# Side-chain changes in a minibinder against Paenibacillus ferredoxin

The target was a ferredoxin from Paenibacillus. Its site combined helical surface with two loop regions, one rich in glutamate and the other presenting histidine, alanine and tyrosine.

Target sequence: MTTEQMMTCIRECLECMKKCNQCYDACLQEEEVNPMTACIRLTRDCADVCVLAAQFMTRNSEHMKEACVLCADICTRCVEECRNHAYEHCQACAAACEACAKKCRAIAAA

The starting design, a 74-residue minibinder that met the site with two helices: NRIIKRILQRILKRIARILDRLRWRAEQRLEAARRRHGHHGHHSREARRLRRIIRILSAMLRLLAQIMRAVKNA

All structures and effects on binding described here were computed, and none was measured. Each mutant was built on and compared with the best design so far, called the reference. Mutations always refer to the binder.

## The two loop regions

Had A65->S been made in the starting design, binding would probably have been compromised. The alanine, on helix 2, had rested against target A86 and Q91, whereas the serine mutant could not be placed reliably. A hydroxyl may have been unwelcome in that close, partly nonpolar contact. Alanine stayed.

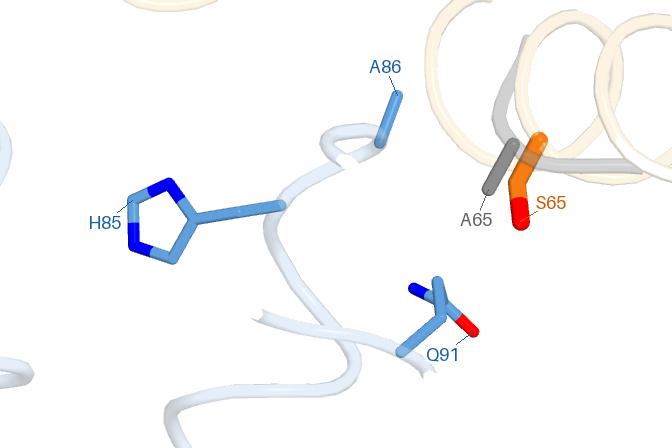
A65->S near target H85, A86 and Q91, with the old side chain in gray, the new one in orange and target residues in blue. Each close-up shows one of several predicted models, with close polar atoms joined by dashes; the text counts only contacts that most of the models share.

Computed against the reference, R21->Y came out flat for binding. On helix 1, tyrosine still lay against target E32 but gave up arginine's salt bridge to it. Nearby contacts shifted in both directions, perhaps offsetting the loss, and R21 was retained.

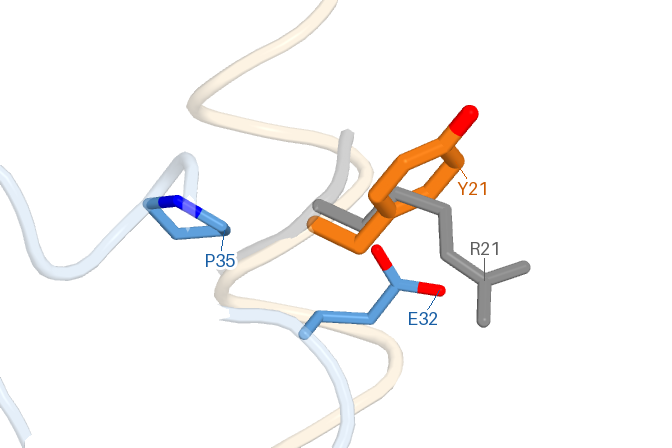
R21->Y beside target E32 and P35.

Applied to the reference, R17->T favored predicted binding. This helix 1 arginine had touched target Y87 and formed a salt bridge with target E31. Threonine instead hydrogen-bonded to Y87 and sat against target E32. Binder K13 also gained a salt bridge to target E30, while binder D20 and R23 settled against target H85 and N84, respectively. The shorter side chain may have let the helix seat better. This mutant became the reference.

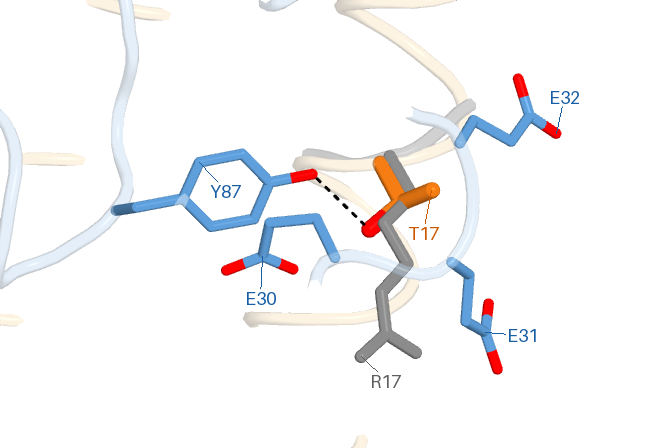
R17->T among target E30, E31, E32 and Y87.

## Around target H85, N84 and E81

Next came D20->S, which tended to worsen modelled binding. The aspartate on helix 1 had leaned on target H85 and hydrogen-bonded to it, but serine only grazed target P35, H85 and Y87. Binder R23 also lost its hold on target N84, although binder R62 gained a hydrogen bond there. Serine seemed too short to reach H85 properly in this arrangement, and the mutation was not kept.

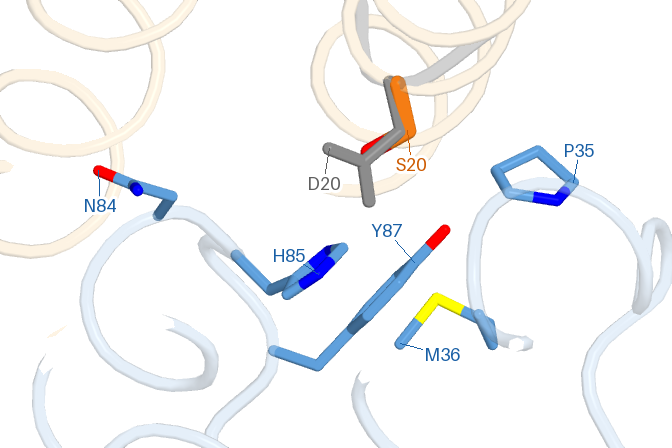
D20->S with target P35, M36, N84, H85 and Y87.

With E27->K, binding would probably have been improved. The glutamate on helix 1 had made no consistent target contact, and lysine only brushed target E81. A hydrogen bond to target N84 was gained by binder R62 and lost by binder R23. These contacts explained little, though replacing a negative charge with a positive one near an acidic surface plausibly helped. K27 was carried forward.

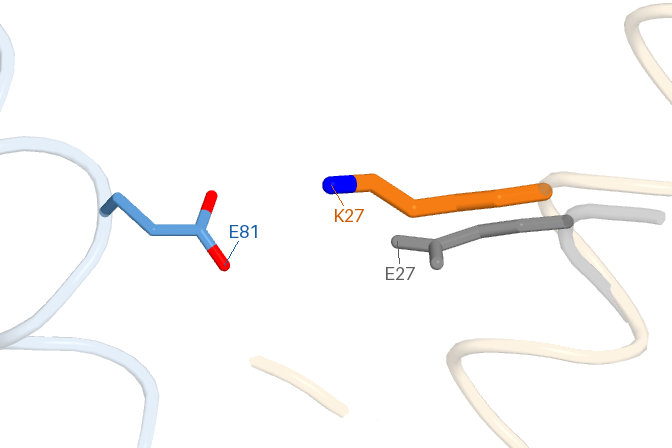
E27->K near target E81.

In the computed comparison, L61->S was positive for binding. Leucine on helix 2 had simply rested against target N84, and serine kept that contact while adding a hydrogen bond to its backbone. Binder R23 gained hydrogen bonds to the same backbone and to target H85, and binder R62 came against target R83, although binder W24 lost its hydrogen bond to the target N34 backbone. A small hydroxyl side chain apparently suited this polar edge, and S61 joined the reference.

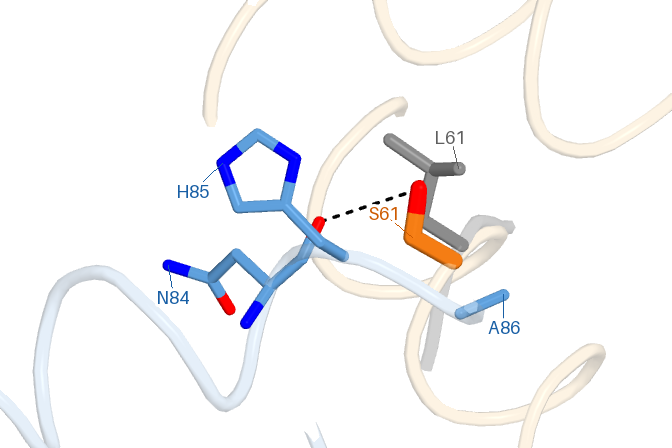
L61->S beside target N84, H85 and A86.

Applied again, to a reference now carrying K27 and S61, D20->S favored predicted binding. This time serine preserved the hydrogen bond to target H85. Binder R23 exchanged its bond to the target N84 backbone for a salt bridge with target E81, and binder S61 gained contact with H85. The intervening mutations may have positioned the helices so that serine could reach, though neither could be credited alone. S20 was kept, showing that a rejected mutation could be worth revisiting once its surroundings had changed.

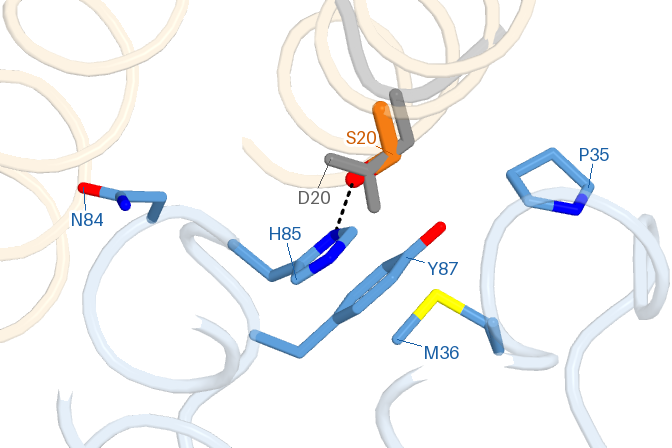
D20->S shown with target P35, M36, N84, H85 and Y87.

Then came R23->E, which tended to worsen modelled binding severely. The helix 1 arginine had paired with target E81 and lain against target N84. Glutamate lost the salt bridge and hardly reached N84, and binder S61 lost its packing there too. Repulsion from E81 probably added to the cost. The reference was unchanged.

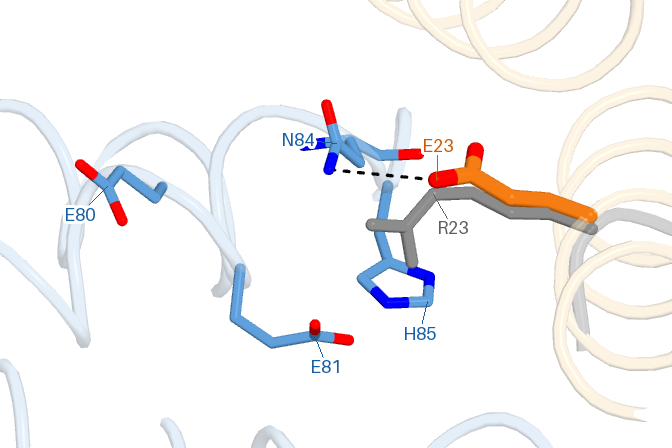
R23->E near target E80, E81, N84 and H85.

Had K27->R been made, binding would probably have been about the same. By this stage K27 formed a salt bridge with target E81, and arginine reproduced it. Either positive side chain seemed adequate, so lysine remained.

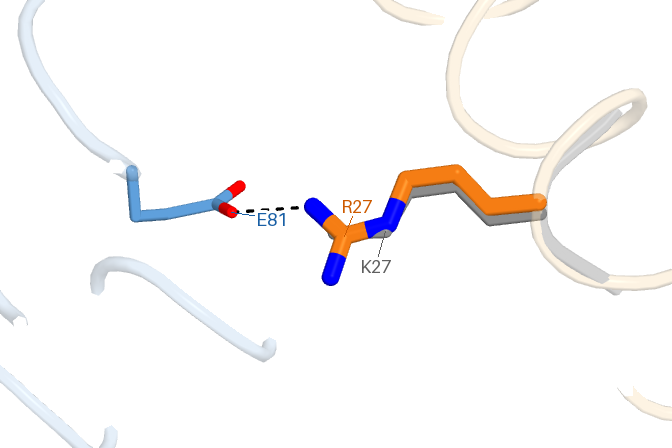
K27->R opposite target E81.

## Along target A86, Y87 and E88

Computed against the reference, A16->L was strongly negative for binding. The helix 1 alanine had nestled against target Y87, and with leucine no dependable bound arrangement emerged. There were no new contacts to interpret, but a lack of room for the larger side chain was a reasonable inference. Leucine was dropped.

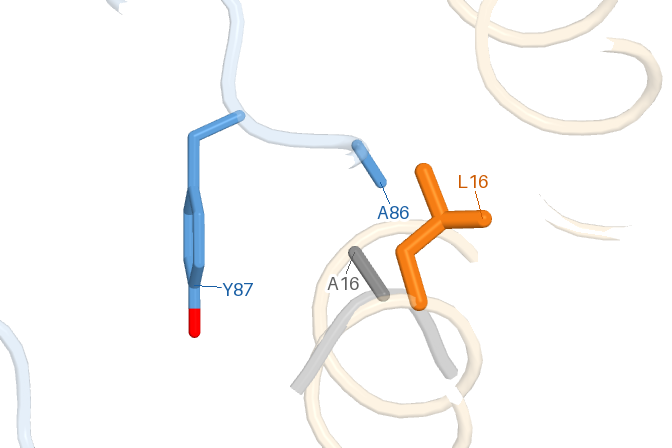
A16->L next to target A86 and Y87.

On the same reference, K72->L was predicted to be binding-neutral. Lysine on helix 2 had formed a salt bridge with target E88, while leucine found no lasting partner. That ion pair may have contributed little, as is common for those exposed to water. K72 stayed.

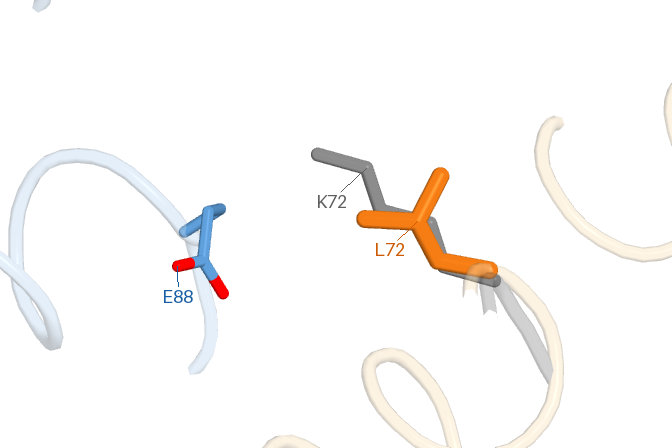
K72->L near target E88.

Another mutant, K13->R, tended to leave modelled binding alone. From helix 1, both side chains bridged to target E30 and lay against target Y87, consistent with their shared charge and long aliphatic stems. The reference kept lysine.

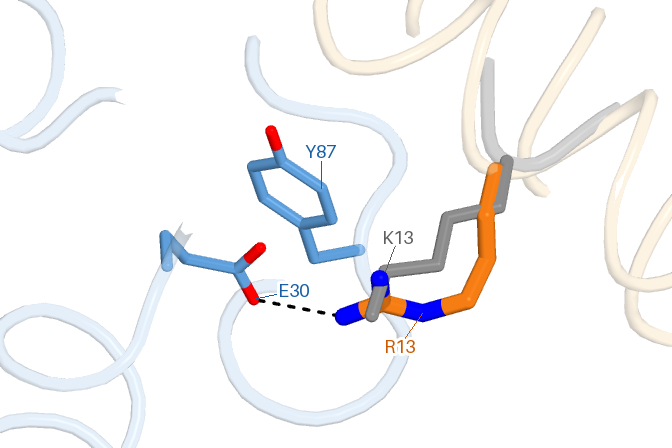
K13->R with target E30 and Y87.

## The middle of helix 1

If R23->P had been made, binding would probably have suffered. Proline kept neither the salt bridge to target E81 nor the contact with target N84. It could also have strained the helix, although the contacts did not establish that. It was not adopted.

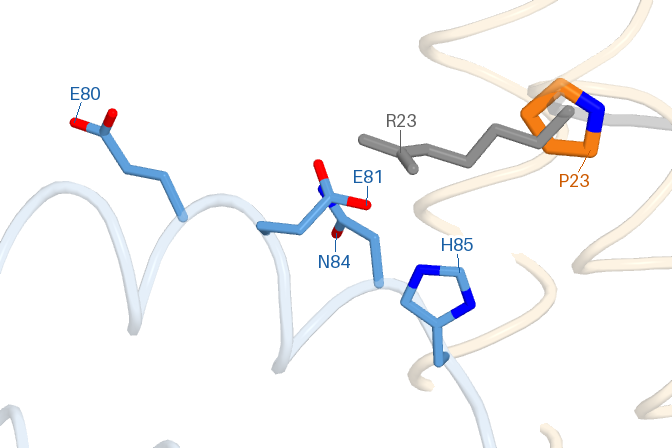
R23->P beside target E80, E81, N84 and H85.

The computed outcome for A16->G was flat for binding. Glycine gave up alanine's contact with target Y87 and only skimmed target A86. Taken with the leucine result, this suggested that staying small mattered more than the methyl contact itself. A16 was retained.

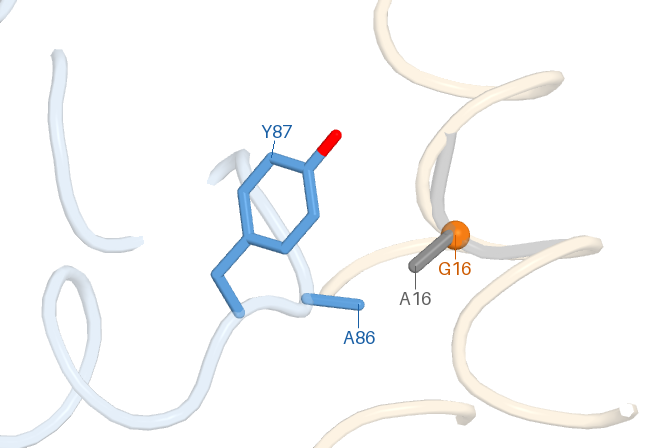
A16->G near target A86 and Y87.

Introduced into the reference, R23->N disfavored predicted binding. The shorter, neutral asparagine lost the bridge to target E81 and scarcely met target N84. Binder S61 lost its packing against N84 and binder R62 its hydrogen bond to it. A new bond from binder S58 to N84, and relief of the like-charge pairing between R62 and target R83, evidently did not compensate. Arginine stayed.

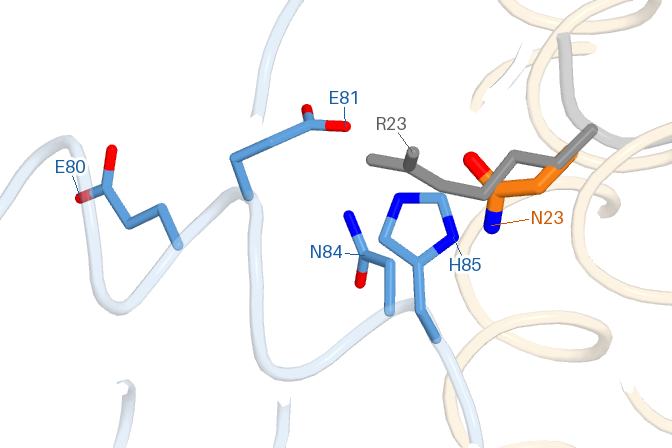
R23->N with target E80, E81, N84 and H85.

As for R23->K, it tended to worsen modelled binding sharply. Lysine hydrogen-bonded to the backbone of target N84 but did not bridge to target E81, and binder S61 again lost its packing against N84. Positive charge alone thus seemed insufficient, with arginine's reach and flat guanidinium group the likely difference. The contacts did not explain why lysine fared worse than proline or asparagine. The mutation was discarded.

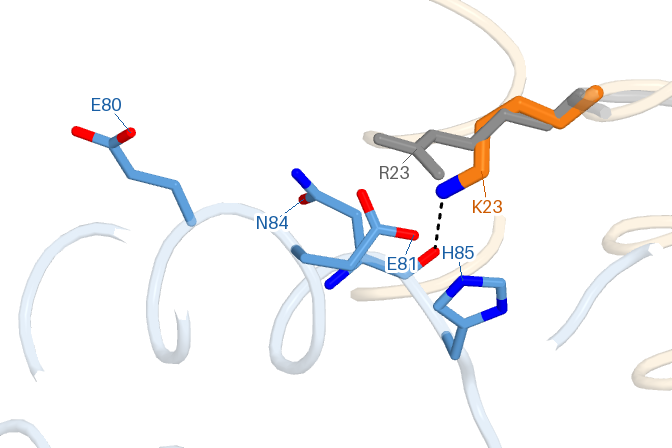
R23->K near target E80, E81, N84 and H85.

## The whole interface

The best design was R17->T + D20->S + E27->K + L61->S. It had a confidently modelled interface and was predicted to bind far better than the starting design.

Its sequence: NRIIKRILQRILKRIATILSRLRWRAKQRLEAARRRHGHHGHHSREARRLRRIIRILSAMSRLLAQIMRAVKNA

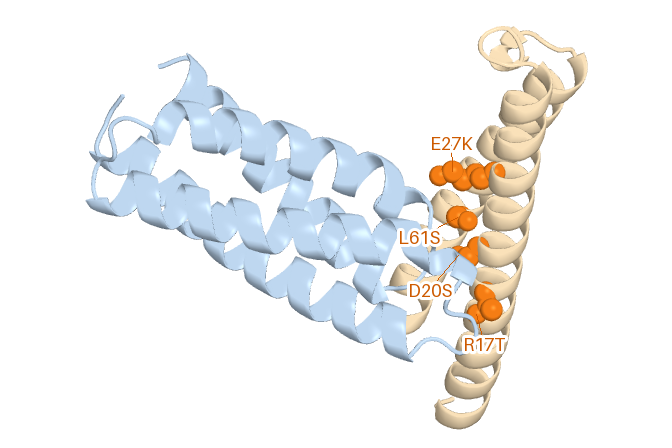
The final complex, with the target in pale blue, the binder in pale orange and side chains that differ from the start as orange spheres.

The predictions favored short polar binder side chains that hydrogen-bonded to the target: T17 to Y87, S61 to the N84 backbone, and S20 to H85, the last helping only once K27 and S61 were present. They also favored positive charge facing target E81. Binder position 23 preferred arginine over every replacement tried, whereas position 27 accepted lysine or arginine.

Binder W24 lay against target N34 and P35, and binder L64 and M68 against target A86, but these were never varied. Arginine at binder position 13, tyrosine at 21 and leucine at 72 were tolerated without gain. Close to target A86 and Y87, the predictions favored alanine or glycine at binder position 16 and alanine at 65. They argued against a bulky leucine at 16, a polar serine at 65, and giving up R23, even for lysine.